Nanobody substitutions against the YcgL domain-containing protein ECA2367

The target is the YcgL domain-containing protein ECA2367: MFCVIYRSVKRDQTYLYVEKKDDFSRVPEELMKSFGAPQLAMVLPLNGRKKLANADIEKVKLALQEQGFYLQVPPPVESLLTTPV

The starting nanobody, numbered sequentially along its chain, is: EVQLVESGGGLVQPGGSLRLSCAASGSISGISLMAWYRQAPGKGRELVAGILSDGVTFYADSVKGRFTISRDNAKNTLYLQMNSLRPEDTAVYYCAFQSTDYYTGDETDYWGQGTLVTVSS

Predicted complex (target, then binder):
Amino acid sequence: MFCVIYRSVKRDQTYLYVEKKDDFSRVPEELMKSFGAPQLAMVLPLNGRKKLANADIEKVKLALQEQGFYLQVPPPVESLLTTPV
Amino acid sequence: EVQLVESGGGLVQPGGSLRLSCAASGSISGISLMAWYRQAPGKGRELVAGILSDGVTFYADSVKGRFTISRDNAKNTLYLQMNSLRPEDTAVYYCAFQSTDYYTGDETDYWGQGTLVTVSS
Repeated sequence: MFCVIYRSVKRDQTYLYVEKKDDFSRVPEELMKSFGAPQLAMVLPLNGRKKLANADIEKVKLALQEQGFYLQVPPPVESLLTTPV
Repeated sequence: EVQLVESGGGLVQPGGSLRLSCAASGSISGISLMAWYRQAPGKGRELVAGILSDGVTFYADSVKGRFTISRDNAKNTLYLQMNSLRPEDTAVYYCAFQSTDYYTGDETDYWGQGTLVTVSS
């Protein structure tokens, strides 16, 4: 299984994974509008264990099989402004 | 351990409405995504709707216009308003919250046990 990883120009640290290059047909329209113009970042095989920029490879495989995309999003800005602990 | 608890499922006639709720048993910081999934017997799990931390919502084509996802920021509670229900909406509905760690970027997923929705004449 392969994935194609796109970076969002509109959303910092936001990546979209799909099974085929330039095939976003299984991605919800509202999500694509929010994501903006996708920038190709990487094409890689998912066979074997490999870390994907803090993403669990098995989670990515399952999402691609079940829904046709995987969205990687950063923590919310509001959470960064609140005190942790 | 934090767990998600869904409620609001049940038996309803076609054309009817149900409202699902999902609440966390404790505190979760850094919630980046909340979503509803469903799984019909003998079928794979599918995305129904999601909401990003900034409030952007998105829906599967099969439910768009009939279902509305919403949240209560103060209570970390997720809702799914389901209108104009059809027999093909019959499934176990699961809520999922994704938390992203500030320092490592690691994603932690929280899942509910599911709530059954049956749409039958």

Every structure and outcome here reflects a computed view of the interface, not a laboratory measurement.

The first mutant changes binder Leu52 to Ser, Thr57 to Ser and Glu107 to Gln. Its predicted binding outcome, compared with the parent sequence (the best design so far), is a large loss. In the parent, Glu107 in CDR3 forms a salt bridge with target Lys59 and a hydrogen bond with target Tyr70, while Leu52 and Thr57 in CDR2 only graze the target. Gln removes the charge and Ser52 gives up hydrophobic bulk, but the mutant has no reliable pose and neither change can be singled out.

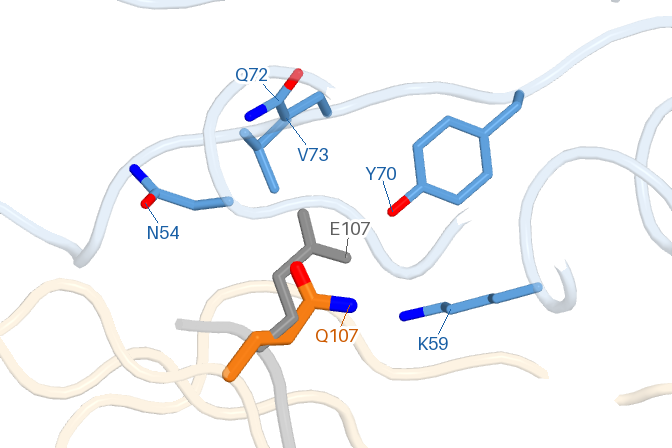
Glu107 to Gln is overlaid on the parent pose, with the old side chain gray, the new one orange and target residues, including Lys59 and Tyr70, blue. Dashes in these pictures mark polar contacts in a single prediction; the text goes by what most predictions agree on, which may be fewer bonds.

With Leu33 to Tyr, Asp54 to Asn and Tyr102 to Phe, the binder is predicted to hold the target far less firmly. Leu33 in CDR1 has no steady contact, Asp54 in CDR2 pairs with target Arg11, and Tyr102 in CDR3 rests against target Leu80. The mutant's placement is uncertain, though neutral Asn cannot preserve a salt bridge, which may contribute.

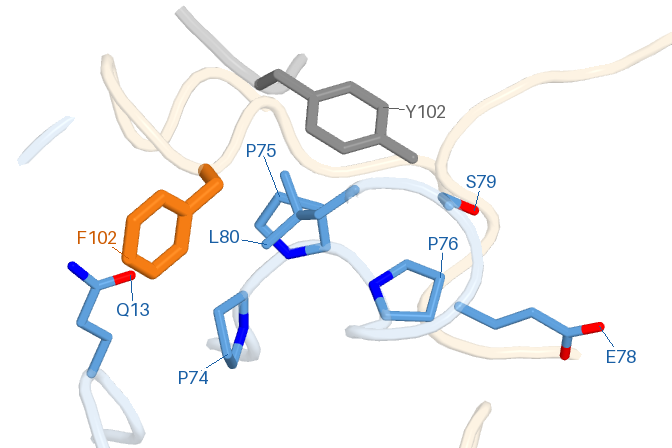
Tyr102 to Phe is overlaid on the parent pose near target Pro75, Pro76 and Leu80.

Here is how Glu107 to Arg fares alone: predicted binding is far worse. No dependable pose emerges. The substitution puts a positive charge where a negative one faces target Lys59, a cost that this sequence apparently cannot absorb.

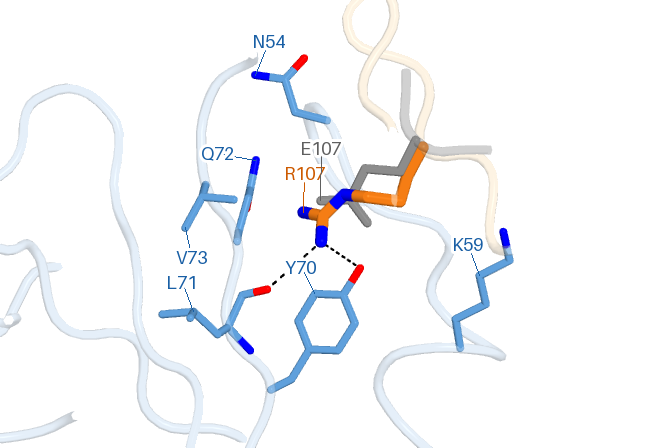
Glu107 to Arg is shown near target Lys59 and Tyr70.

The predicted binding outcome for Leu33 to Phe, Tyr102 to Gly and Gly105 to Ala is a large loss against the parent sequence. Gly102 removes the ring that meets target Leu80 and may loosen CDR3, while Ala105 adds a methyl group where the loop skims target Asn54. Without a trustworthy pose, these effects cannot be separated from that of the bulkier Phe33.

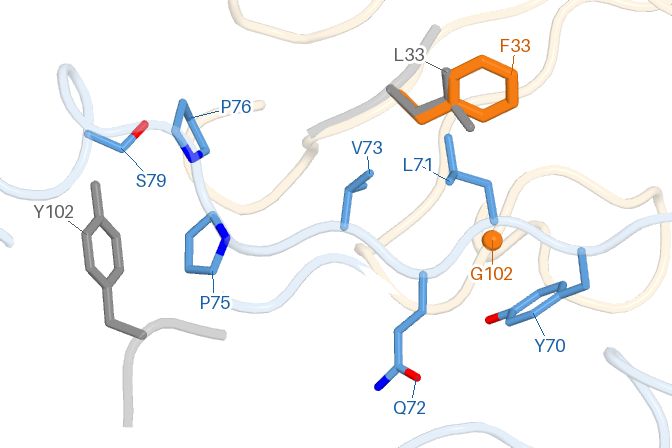
Tyr102 to Gly and Leu33 to Phe are overlaid on the parent pose near target Val73, Pro75 and Pro76.

With Glu107 to Thr, the binder is expected to hold the target less firmly. The new contacts are unresolved, but short, neutral Thr cannot form the salt bridge to target Lys59 and may not reach target Tyr70.

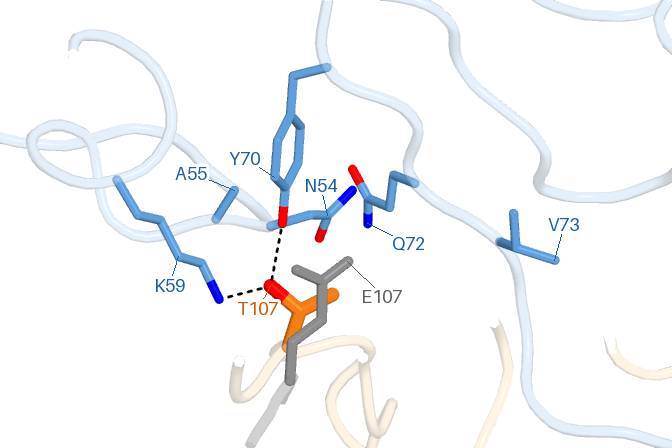
Glu107 to Thr is shown near target Lys59 and Tyr70.

Take the mutant with Gly30 to Trp, Leu33 to Ile and Ser53 to Gly: its predicted binding is about the same. In CDR1, Trp30 lies against target Pro75, Ser79 and Leu80, where Gly made little contact, and Ile33 reaches target Val73. Binder Leu52 also settles against target Leu31 and Leu71, while Gly53 loses most of the contact Ser made with target Pro76. More contact need not mean a better design, and these substitutions are not kept.

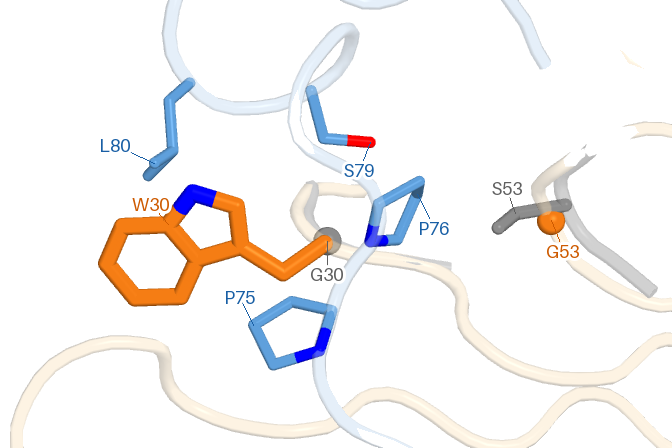
Gly30 to Trp and Ser53 to Gly are shown with target Pro75, Pro76, Ser79 and Leu80.

The predicted binding outcome for Thr57 to Ala, relative to the parent sequence, is a gain. Both side chains only brush target Glu30, and neighbouring binder Val56 loses its packing against target Ser34, so the contacts do not explain the improvement. Ala57 is carried forward into the parent sequence.

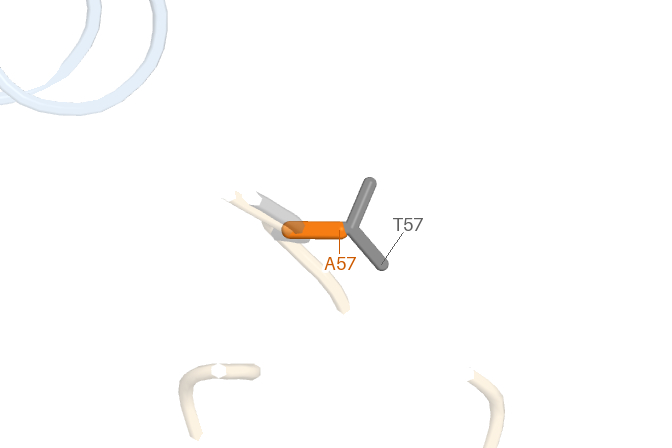
Thr57 to Ala is shown with no target residue close enough to draw.

With Ala57 to Thr, Asp101 to Ser and Glu107 to Thr, the binder is predicted to grip the target far less firmly. Its pose is uncertain, but it undoes the helpful Ala57 and repeats an unfavorable substitution. Although Glu107 lies near the like charge of target Asp56 in this parent, it still bonds to target Lys59 and Tyr70. Asp101 only skims target Pro75, and its role is unclear.

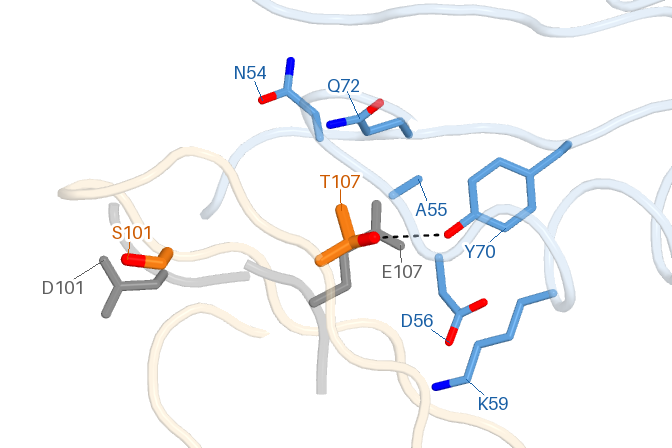
Glu107 to Thr and Asp101 to Ser are shown with target Asp56, Lys59 and Tyr70.

Here is how Asp54 to Val, Phe58 to Gln and Thr100 to Ser fare together: predicted binding is far worse, with no settled pose. In the parent, Phe58 in CDR2 covers target Pro28 and Leu31, and Thr100 in CDR3 hydrogen bonds to the backbone of target Val73 while touching Pro75. Polar Gln probably suits that hydrophobic patch poorly, Ser lacks the methyl group of Thr, and Val cannot pair with target Arg11.

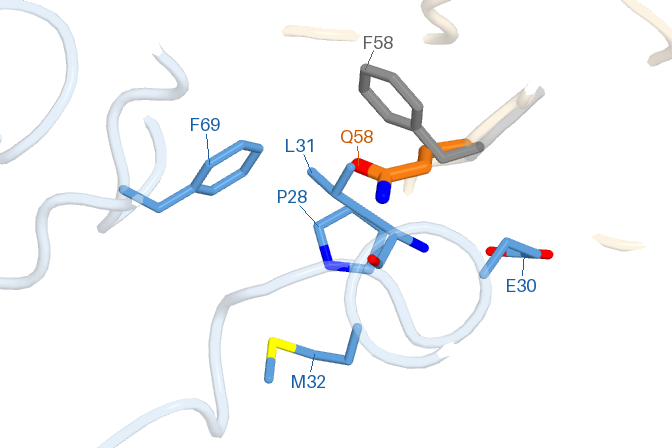
Phe58 to Gln is overlaid on the parent pose near target Pro28, Leu31 and Phe69.

For Phe58 to Met, the computed binding outcome against the parent sequence is a large loss. The mutant cannot be placed reliably. Since Met is also hydrophobic, target Pro28 and Leu31 seem to prefer a broad, rigid ring to a flexible chain.

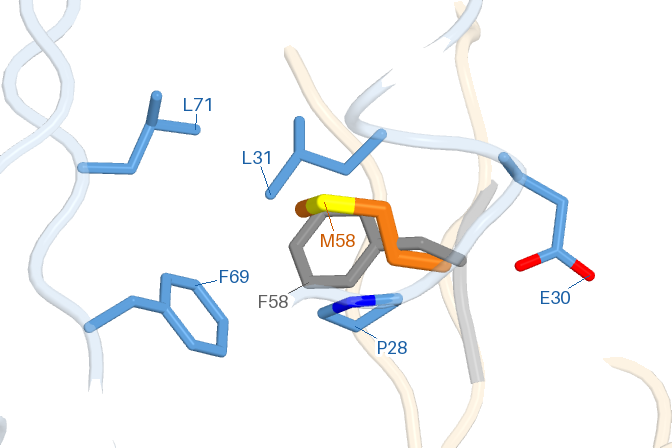
Phe58 to Met is overlaid on the parent pose beside target Pro28 and Leu31.

With Ser53 to Asp, Asp54 to Arg and Thr100 to Tyr, the binder's modelled hold is far weaker. No clear pose shows why. Plausibly, Arg54 repels target Arg11, charged Asp53 sits badly against target Pro76, or Tyr100 is too large for the space beside target Val73 and Pro75.

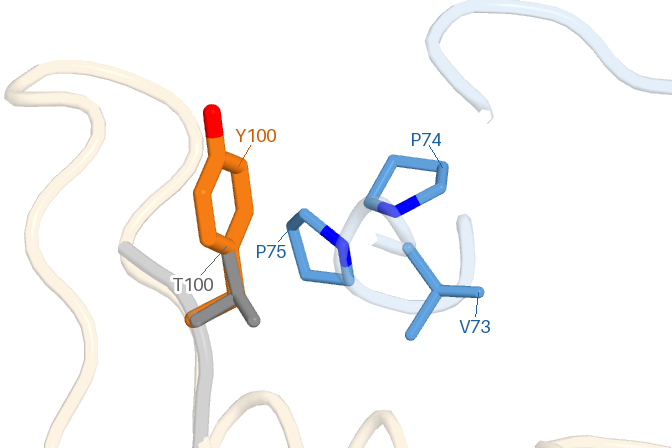
Thr100 to Tyr is overlaid on the parent pose beside target Val73, Pro74 and Pro75.

Consider Ser53 to Gly, Val56 to Ala and Ala57 to Val: this mutant is predicted to bind far worse. It trims the side chains facing target Pro76 and Ser34 and returns a branched residue, shaped like Thr, to position 57. CDR2 may change shape as a result, though the pose is too uncertain to tell.

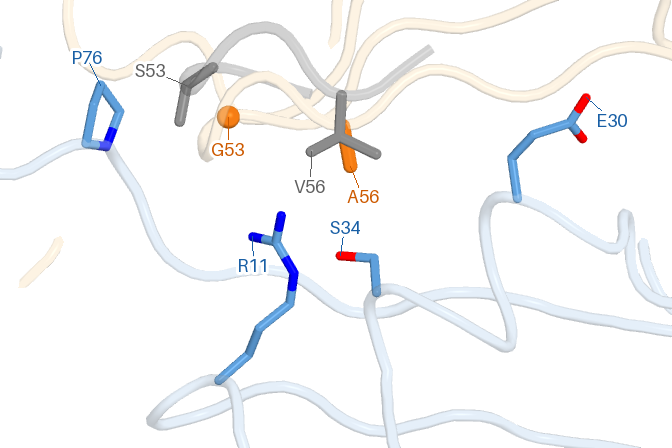
Val56 to Ala and Ser53 to Gly are overlaid on the parent pose near target Arg11, Glu30, Ser34 and Pro76.

The predicted binding outcome for Val56 to Pro is a large loss relative to the parent sequence. Val lightly touches target Arg11, Glu30 and Ser34, and Pro still grazes Arg11 and Ser34. So small a difference explains little, and the cost may instead come from proline restricting the CDR2 backbone.

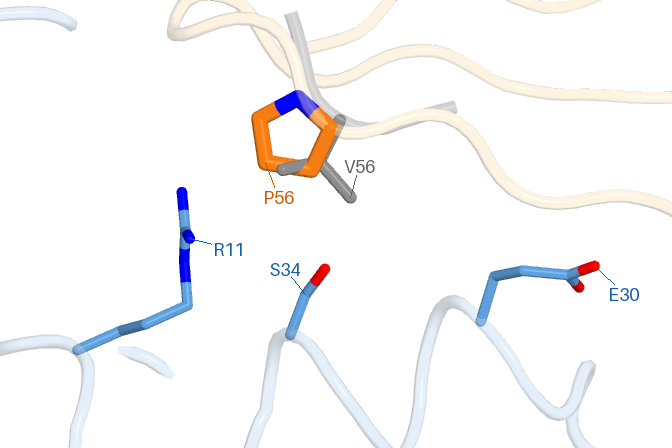
Val56 to Pro is shown with target Arg11, Glu30 and Ser34.

With Glu107 to Arg, now alongside Ala57, the binder is predicted to hold the target far less firmly. Arg hydrogen bonds to target Tyr70, lies against it, and makes a backbone hydrogen bond with target Lys59. However, the salt bridge gives way to neighbouring positive charges, and binder Gln98 loses its hydrogen bond to Lys59. Here the new contacts apparently do not repay those costs.

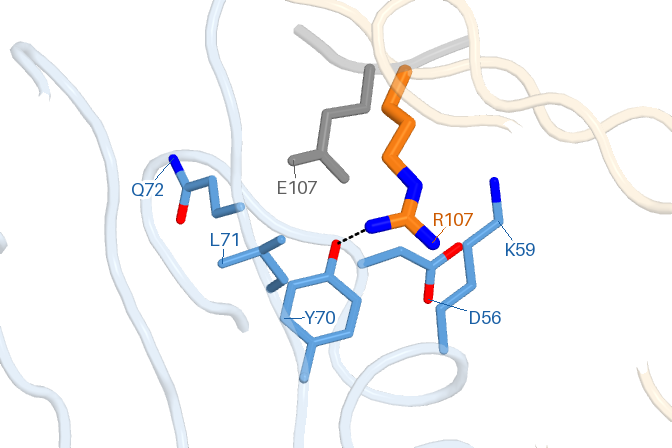
Glu107 to Arg is shown with target Asp56, Lys59 and Tyr70.

Here is how Phe58 to His, Tyr59 to Phe and Tyr102 to Ala fare: predicted binding is far worse, and the pose is unresolved. His offers target Pro28 and Leu31 a smaller, more polar ring, while Ala removes the ring that meets target Pro75 and Leu80. Either could matter, as could the hydroxyl lost from binder Tyr59, although that residue only skims target Pro28 and Glu30.

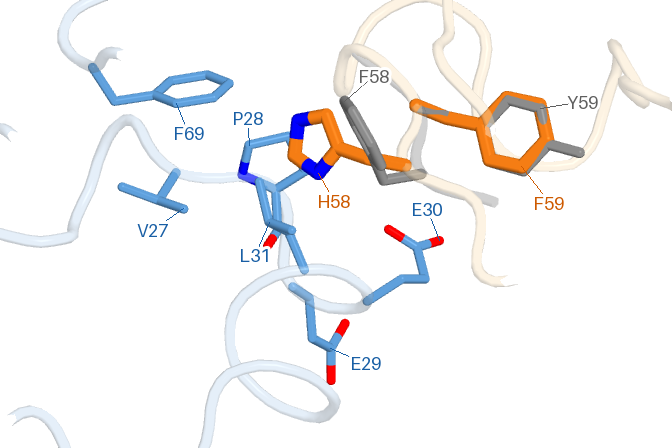
Phe58 to His and Tyr59 to Phe are overlaid on the parent pose near target Pro28, Glu30 and Leu31.

For Leu52 to Gln, Ser53 to Ala and Tyr102 to Phe, the expected binding outcome against the parent sequence is a large loss. Gln brings a polar group near target Leu31, Leu71 and Val73, and the other substitutions strip hydroxyls from residues touching target Pro75, Pro76 and Leu80. With no dependable pose, the cause stays open.

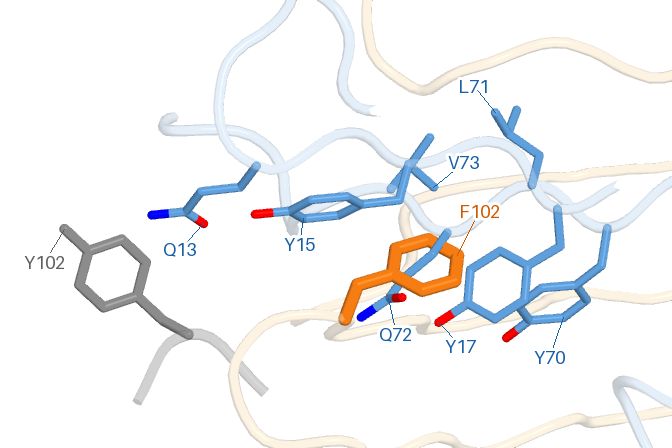
Tyr102 to Phe is overlaid on the parent pose with target residues including Tyr15, Tyr70 and Val73.

With Leu52 to Lys, the binder's predicted hold is far weaker, and its placement is uncertain. Leu only lightly touches target Arg11, Leu31, Leu71 and Val73, but those positive and hydrophobic neighbours probably make a poor home for Lys. Even a lightly engaged position can be selective.

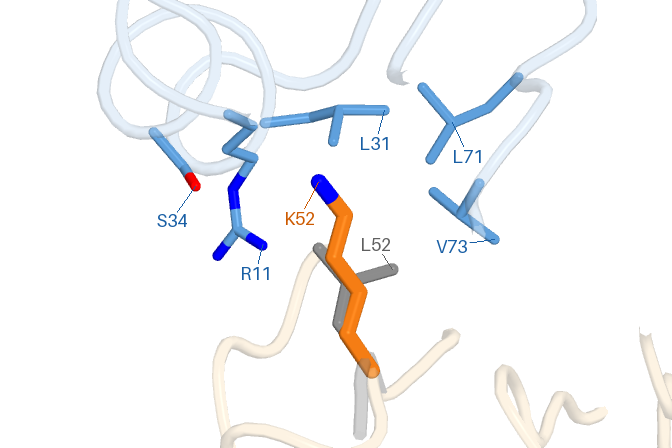
Leu52 to Lys is overlaid on the parent pose near target Arg11, Leu31, Leu71 and Val73.

Take the mutant with Phe58 to Tyr, Gly105 to Leu and Glu107 to Arg: it is predicted to bind better, and all three substitutions are kept. Tyr58 preserves the ring contact with target Pro28 and Leu31, and Leu105 brushes target Pro75 where Gly had no steady partner. Framework Tyr37 gains a hydrogen bond to target Gln67. Arg107 rests against target Tyr70 and makes a backbone hydrogen bond with target Lys59, despite their like charges, while the Glu107 bonds and the Gln98 hydrogen bond are lost. Because Arg107 alone does far worse in the same parent, Tyr58, Leu105 or both presumably make the difference, though the contacts do not settle how.

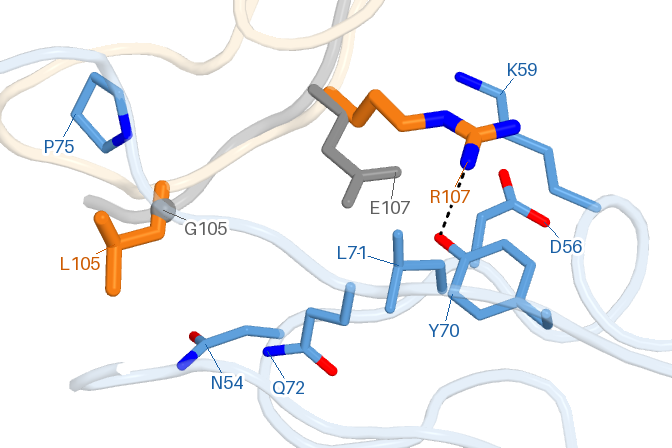
Glu107 to Arg and Gly105 to Leu are shown with target Asp56, Lys59, Tyr70 and Pro75.

The best design overall carries Thr57 to Ala, Phe58 to Tyr, Gly105 to Leu and Glu107 to Arg. It is predicted to bind far better than the starting nanobody, with moderate confidence in its modelled interface.

Its sequence is: EVQLVESGGGLVQPGGSLRLSCAASGSISGISLMAWYRQAPGKGRELVAGILSDGVAYYADSVKGRFTISRDNAKNTLYLQMNSLRPEDTAVYYCAFQSTDYYTLDRTDYWGQGTLVTVSS

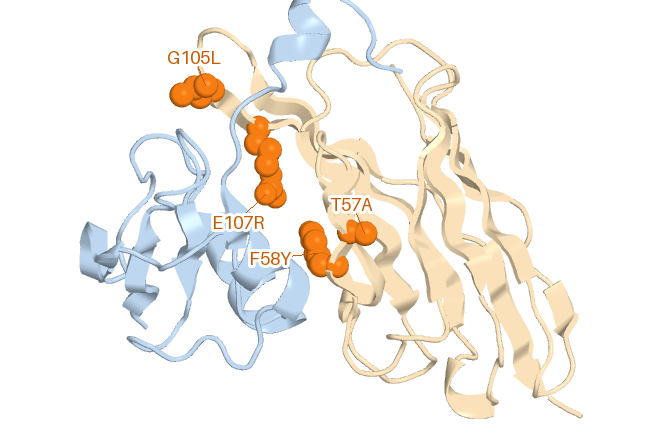
The final complex is shown with the target pale blue, the binder pale orange and the side chains that differ from the start as orange spheres.

The predictions favor a binder that combines hydrophobic packing with complementary charges. In CDR2, that means Phe or Tyr at 58 against target Pro28 and Leu31, Asp54 opposite target Arg11, Ser53 beside target Pro76, hydrophobic Leu at 52 and small Ala at 57. In CDR3, Thr100 bonds to the backbone of target Val73, Tyr102 covers target Pro75 and Leu80, and Asp109 pairs with target Lys59. Positions 53, 54, 100 and 102 change only in combinations, so their individual needs are less certain. Asp109 is never varied, nor are the framework contacts: binder Tyr37 with target Gln67, Arg45 with target Glu66, Leu47 with target Gln67 and Phe69, and Lys64 with target Glu29 and Glu30.

The predictions disfavor Lys at 52, Pro at 56 and a nonaromatic side chain at 58. They also disfavor replacing Glu107 with Thr or Arg on its own, and support Arg there only in the company of Tyr58 and Leu105.